Our target is dihydrofolate reductase from Actinotignum urinale, and our binder is a nanobody, numbered sequentially along its chain.

Target sequence: MLLGTIWAQGHNRGIAVGHKLPWRIPEDFRFFKETVSNCPVLMGRVTWEACGRKPLPGCDTYVVTRNENYETPGATRCSTLDEALGKLRETQAPIAWILGGAHIYAETQKYCDICVITHVDMTPDNADVFAPQLDDDWETWARSPQTGSWHTSTNGIRYRYEVLTRPGTAVPRGVLPTVPDASFFNTL

Starting design: QVQLVESGGGLVQAGGSLRLSCAASGFTFSDSPMHWYRQAPGKEREWVAAIRPDGTSTHYADSVKGRFTISRDNAKNTVYLQMNSLKPEDTAVYYCNVRIQLEFLTPDDYWGQGTQVTVSA

Predicted starting complex, target first:
């Protein structure tokens, strides 16, 4: 089973300001949903609450919290990261996704095979949550656009995708959206 | 069209050395990470080494760390594998690999024909 992380970041690796995204990119939200659709997902309590305390549709959701009395309707509560990772492996899914927050991204990086980053052409100066520093051995596996240029959202915000893997990782077909949005090709 | 041509394989005694080369064409070599893989008889192909496009970082499978060195010459579109302190278990066909993205987030693997390395006891 592959283990992947997925997030969007600004130029300073900023992810959030006051528990909210510093941008609104509908195309990236669709990409995220398509990527994690029907996969097992793991998140911390704060991310679970930011998602409205309900699982993503079609996703077996695992929530890590030390609070044994914390209720996660429709999701599996795990007391430790090791418990949650064990349960992900039991699903025998081809891939599982780590959805954050920053502490979970940092603690899980050593186990991850794939990292999916949306680079947003913004620097959120007041960001209080950041993406982890990546290990030395991550290599770019794919980009969109291929040229390293930018997509433009309908609201004018520029963004690009980078998918990184550990060296020698075999990525099965269908792990990422394989039918590109025609607008992505037309903006090249 | 993407082409990878390995050379430099042969028969060598244990403790010996070989240097493999892979000549690359049909893609932007200086933008691509390059890999070496190997396949022993009756086994699956296994990853051996990786090098970044600019040559600044190298990574190795645990079985070859400290014995093998990957390098590249972007002016010659060539990647190398220096294999020192060779062991009989290093006997395999060695393959050069590149992943090329032609479509949105769907890279394909490209392989050379391979070069045989045989290490005698």
């Amino acid at each position: 089973m592959l283990l992947g992380t997925i997030w969007a970041q600004g130029h300073n690796r900023g992810i959030a300001v006051g528990h909210k995204l510093p941008w609104r990119i509908p195309e990236d939200f669709r990409f995220f949903k398509e990527t994690v659709s029907n996969c097992p997902v793991l998140m911390g309590r704060v991310t679970w609450e930011a998602c409205g305390r309900k699982p993503l549709p079609g996703c077996d959701t695992y929530v890590v919290t030390r609070n044994e009395n914390y209720e996660t309707p429709g999701a599996t509560r795990c007391s430790t990261l090791d418990e949650a990772l064990g349960k992900l492996r039991e699903t025998q899914a081809p891939i599982a996704w780590i959805l954050g927050g920053a502490h979970i991204y940092a603690e899980t990086q050593k186990y991850c095979d794939i990292c999916v980053i949306t680079h947003v052409d913004m620097t959120p100066d007041n960001a209080d949550v950041f993406a982890p520093q990546l290990d030395d051995d991550w290599e770019t596996w794919a980009r969109s656009p291929q040229t390293g240029s930018w997509h433009t959202s309908t609201n004018g915000i520029r963004y690009r995708y980078e998918v990184l893997t550990r060296p020698g990782t075999a990525v099965p077909r269908g792990v990422l959206p394989t039918v590109p949005d025609a607008s992505f090709f037309n903006t090249l | 069209q993407v082409q990878l041509v390995e050379s430099g394989g042969g028969l060598v005694q244990a403790g010996g050395s070989l240097r493999l080369s892979c000549a690359a064409s049909g893609f932007t070599f200086s933008d691509s990470p390059m890999h070496w893989y190997r396949q022993a008889p009756g086994k699956e192909r296994e990853w051996v080494a990786a090098i970044r496009p600019d040559g600044t970082s190298t990574h190795y499978a645990d079985s070859v760390k400290g014995r093998f060195t990957i390098s590249r010459d972007n002016a010659k579109n060539t990647v190398y594998l220096q294999m020192n302190s060779l062991k009989p278990e290093d006997t395999a066909v060695y393959y050069c690999n590149v992943r090329i993205q032609l479509e949105f987030l769907t890279p394909d693997d490209y392989w050379g024909q391979g070069t045989q390395v045989t290490v005698s006891a």

The structures and binding changes we discuss all come from a model's predictions, and none is measured.

The nanobody sits against a target strand running from E139 to S144 and the loops nearby. From CDR1, P33 and H35 meet the target's E139. From CDR2, R52 hydrogen-bonds to the backbone of D136 and W138, while A50, H59 and framework W47 gather around the target's P167. CDR3 follows the strand with R99, Q101, L105 and P107, and its D108 forms a salt bridge with the target's R173.

## Mutant 1: R99W

We begin in CDR3 with R99W, which scores far below the starting design. The arginine lies against the target's W141 and hydrogen-bonds to the backbone of T169. With tryptophan, the model finds no convincing pose. A rigid ring probably cannot reproduce that long, flexible reach with a polar tip.

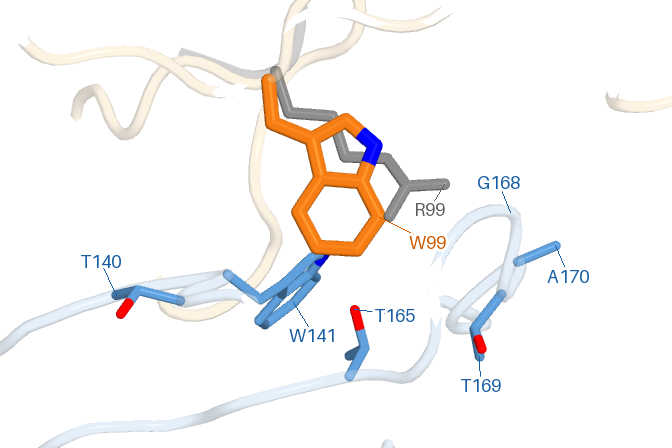
R99W overlaid on the earlier pose near W141 and T169, with the old side chain gray, the new one orange and target residues blue. These views use one predicted model apiece and draw its polar contacts as dashes; a bond that most other predictions lack is treated as absent in the text.

## Mutant 2: R52Q

For R52Q, in CDR2, the predicted effect is positive. The arginine's bonds to the target backbone at D136 and W138 give way to a glutamine hydrogen bond with E139. Elsewhere, the binder's Q101 loses its backbone bond to Q146. The shorter, neutral amide may simply fit better beside E139. This mutant becomes the current lead.

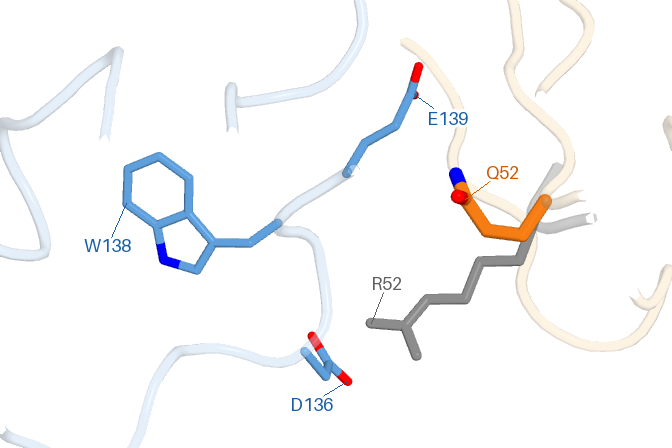
R52Q with the target's D136, W138 and E139.

## Mutant 3: P107F

Back in CDR3, P107F scores far below the current lead. Proline rests against the target's W141 and A142, whereas the phenylalanine mutant cannot be placed reliably. Proline is compact and restricts the backbone, so the substitution may both crowd the strand and loosen the loop.

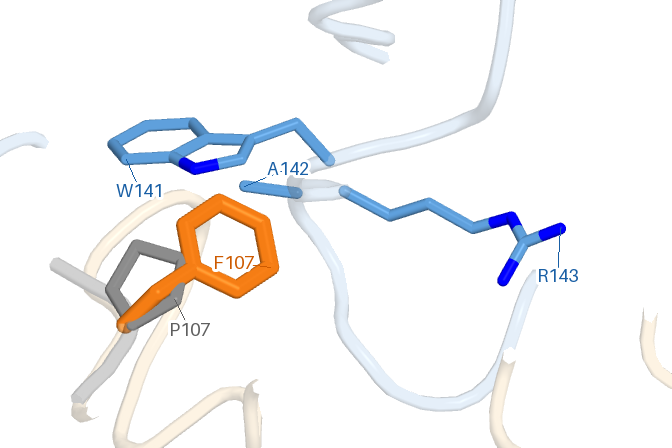
P107F overlaid on the earlier pose, beside the target's W141, A142 and R143.

## Mutant 4: P107Y

The predicted effect of P107Y is strongly negative. Again, proline's snug contact with W141 and A142 gives way to an uncertain pose. Adding a hydroxyl rescues nothing, which suggests that the trouble is aromatic bulk or the missing proline. We keep P107.

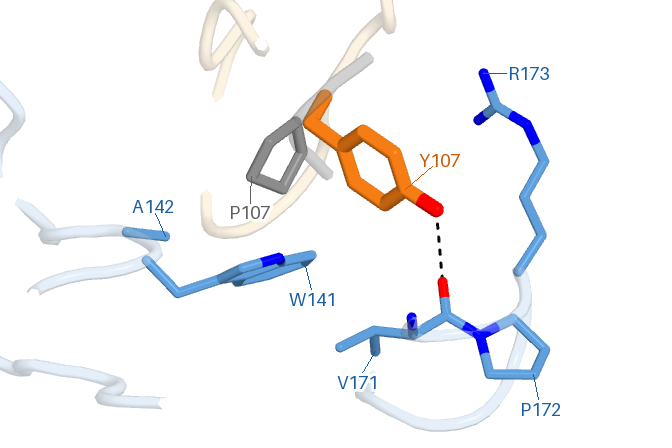
P107Y among the target's W141, A142 and R173.

## Mutant 5: F104L

F104L, also in CDR3, scores below the current lead. Here the phenylalanine touches the target's S144, T178, V179 and P180, and with leucine the binding arrangement becomes doubtful. Leucine is still hydrophobic, but it may cover this patch less well than a flat ring.

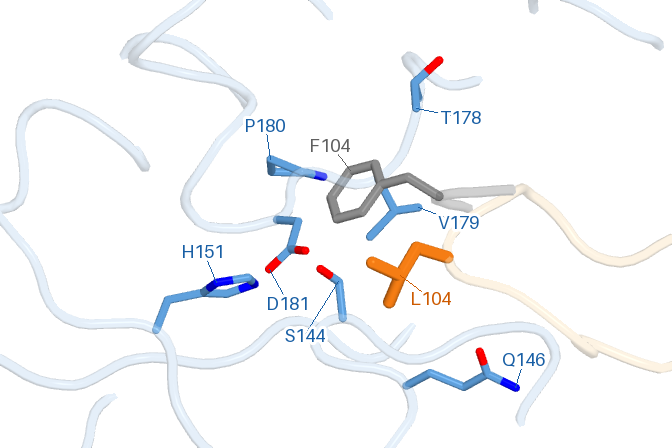
F104L near the target's S144, T178, V179 and P180.

## Mutant 6: R99L

With R99L, the predicted effect is large and negative. Leucine could in principle offer W141 a greasy surface, but it cannot make arginine's side-chain bond to T169, and no dependable pose emerges. Hydrophobic contact alone seems insufficient here.

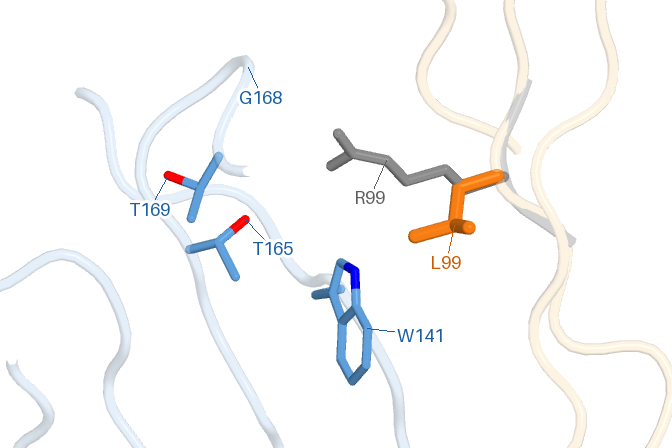
R99L overlaid on the earlier pose, near the target's W141 and T169.

## Mutant 7: R99I

R99I lands far below the current lead, with no trustworthy pose to replace the contacts at W141 and T169. Aromatic and aliphatic replacements fare alike, so we can infer that arginine's reach, charge or hydrogen bonding matters. R99 stays.

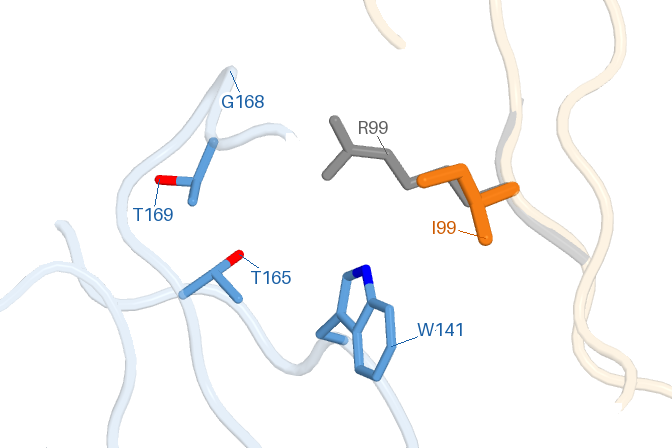
R99I overlaid on the earlier pose, with the target's W141, G168 and T169.

## Mutant 8: Q101P

Q101P, in CDR3, has a strongly negative predicted effect. Glutamine lies along the target's A142 and Q146 and hydrogen-bonds to the backbone of R143. Proline cannot supply that bond and may also bend the loop, and the model no longer settles on a pose.

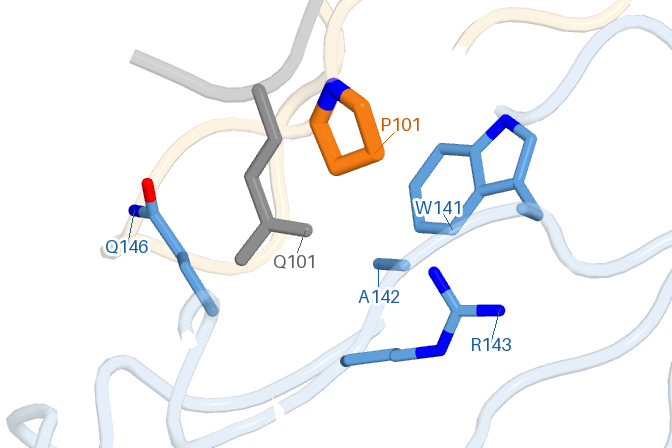
Q101P overlaid on the earlier pose, beside the target's A142, R143 and Q146.

## Mutant 9: T106D

T106D scores below the current lead. This CDR3 threonine only grazes the target's R173. You might expect aspartate to form a salt bridge there, but the complex becomes uncertain. So faint an original contact does not explain the loss.

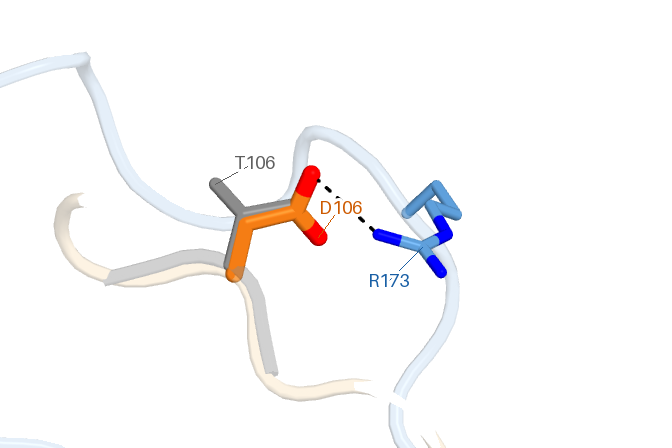
T106D and the target's R173.

## Mutant 10: F104W

For F104W, the prediction is sharply negative. Phenylalanine's contacts with S144 and the stretch from T178 to P180 have no reliable counterpart in the mutant. The larger ring may be hard to accommodate, so in this lead neither leucine nor tryptophan stands in for phenylalanine.

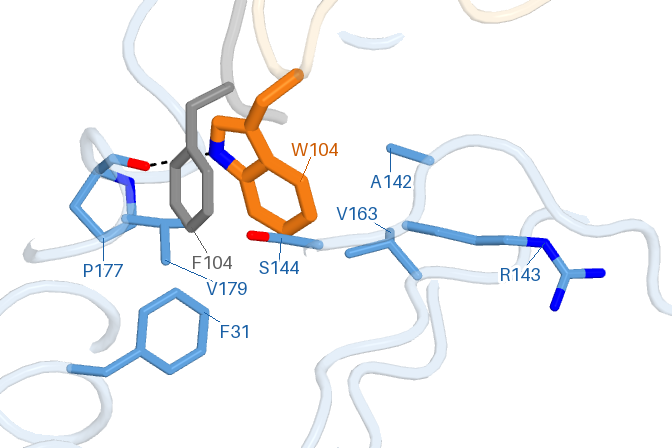
F104W with the target's F31, S144, V163, P177 and V179.

## Mutant 11: Q101F

Q101F scores far below the current lead and leaves the docking unresolved. Phenylalanine has surface to offer A142 and Q146 but, like proline, no polar group for the R143 backbone. That shared lack points to glutamine's hydrogen bond as the likely requirement.

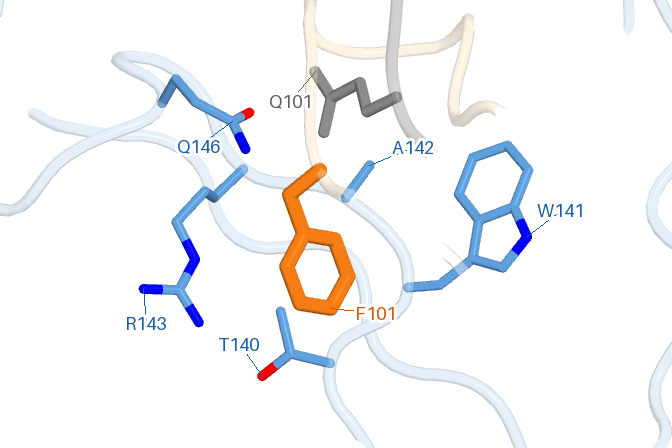
Q101F beside the target's A142, R143 and Q146.

## Mutant 12: S57R

In CDR2, S57R scores above the current lead and takes its place. Serine just brushes the target's D136, whereas arginine reaches the backbone of D136 and W138, the same partners that R52 once had. Backbone carbonyls in an acidic loop are natural partners for arginine.

CDR3 shifts too. L105 gains contact with the target's L176 and T106 with W141, while R99 loses W141, L105 loses S144 and P107 loses A142. The gain may therefore involve more than the new bonds.

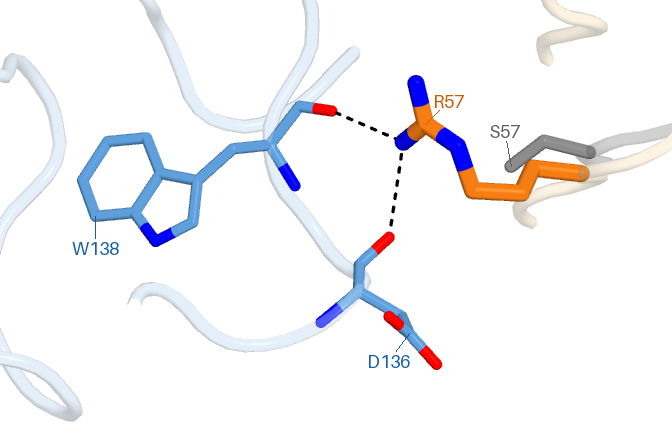
S57R with the target's D136 and W138.

## Mutant 13: F104T

F104T scores about level with the current lead. In this lead the phenylalanine touches only the target's T178, and threonine makes no lasting contact. The ring apparently contributes little in this pose, so its value seems to depend on how CDR3 sits. We retain F104.

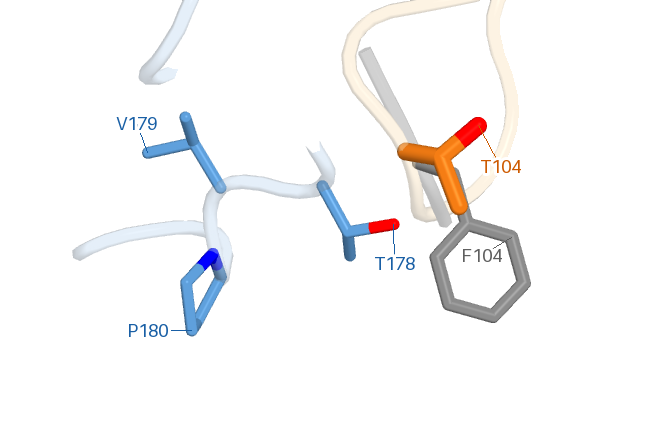
F104T near the target's T178, V179 and P180.

## Mutant 14: R57P

The predicted effect of R57P is roughly neutral. Proline gives up the bonds to D136 and W138 and has no consistent partner. The binder's P33 and Q52 also lose their close fit against E139, and L102 loses a backbone bond to Q146.

In exchange, R99 regains the target's W141, and F104 meets F31 and S144. These gains may offset the losses; either way, arginine's bonds are not indispensable. The current lead keeps R57.

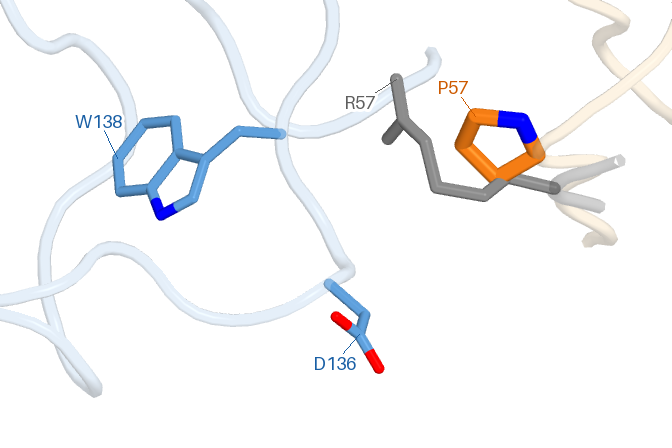
R57P with the target's D136 and W138.

## Mutant 15: E103G

E103G, in CDR3, scores above the current lead and is carried forward. Glutamate only skims the target's Q146, P180 and D181, and glycine only skims Q146. Around it, R99 regains W141 and F104 reaches F31 and S144, while L102 loses its backbone bond to Q146 and T106 leaves W141.

Glycine may let the loop settle more comfortably, and it removes a negative charge near D181. R57P brings the same new contacts without a net gain, so keeping the CDR2 contacts alongside them may matter.

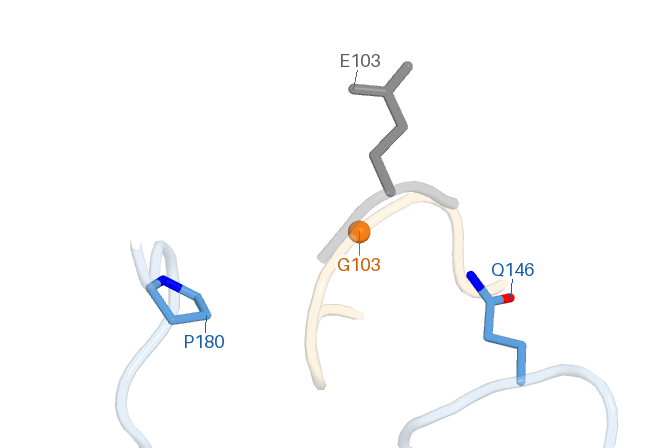
E103G near the target's Q146 and P180.

## What the target wants

The best design combines R52Q, S57R and E103G. It scores far above the start, with a confidently predicted interface.

Final design: QVQLVESGGGLVQAGGSLRLSCAASGFTFSDSPMHWYRQAPGKEREWVAAIQPDGTRTHYADSVKGRFTISRDNAKNTVYLQMNSLKPEDTAVYYCNVRIQLGFLTPDDYWGQGTQVTVSA

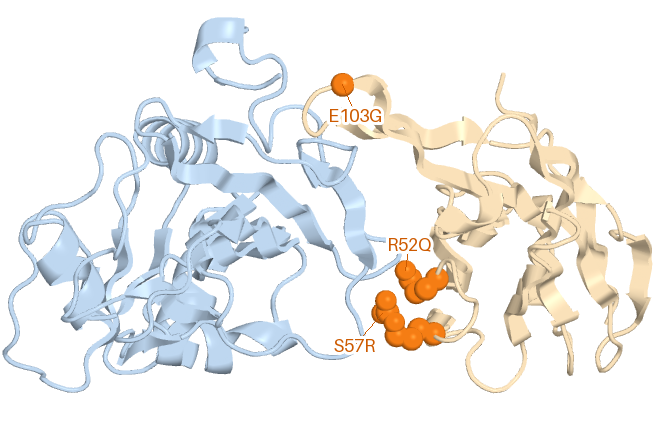
The final complex, with the target pale blue, the binder pale orange and side chains that differ from the start shown as orange spheres.

The predictions favor polar side chains around the target's acidic stretch. The binder's H35 and Q52 hydrogen-bond to E139, H59 bonds to D137, and R99 now forms a salt bridge with E139 while lying against W141. Arginine at 57 reaches the neighboring backbone, although proline scores similarly.

Along the strand, they favor glutamine at 101 for the R143 backbone and compact proline at 107 against W141 and A142. The binder's F104 and L105 cover a largely hydrophobic patch including F31 and Y161, with flexible glycine beside them at 103. Framework W47 rests on the target's P167 and G168.

The predictions argue against hydrophobic replacements at 99, proline or phenylalanine at 101, aromatic rings at 107 and aspartate at 106. At 104, leucine and tryptophan lose ground, while threonine is tolerated in a pose where the ring is hardly engaged.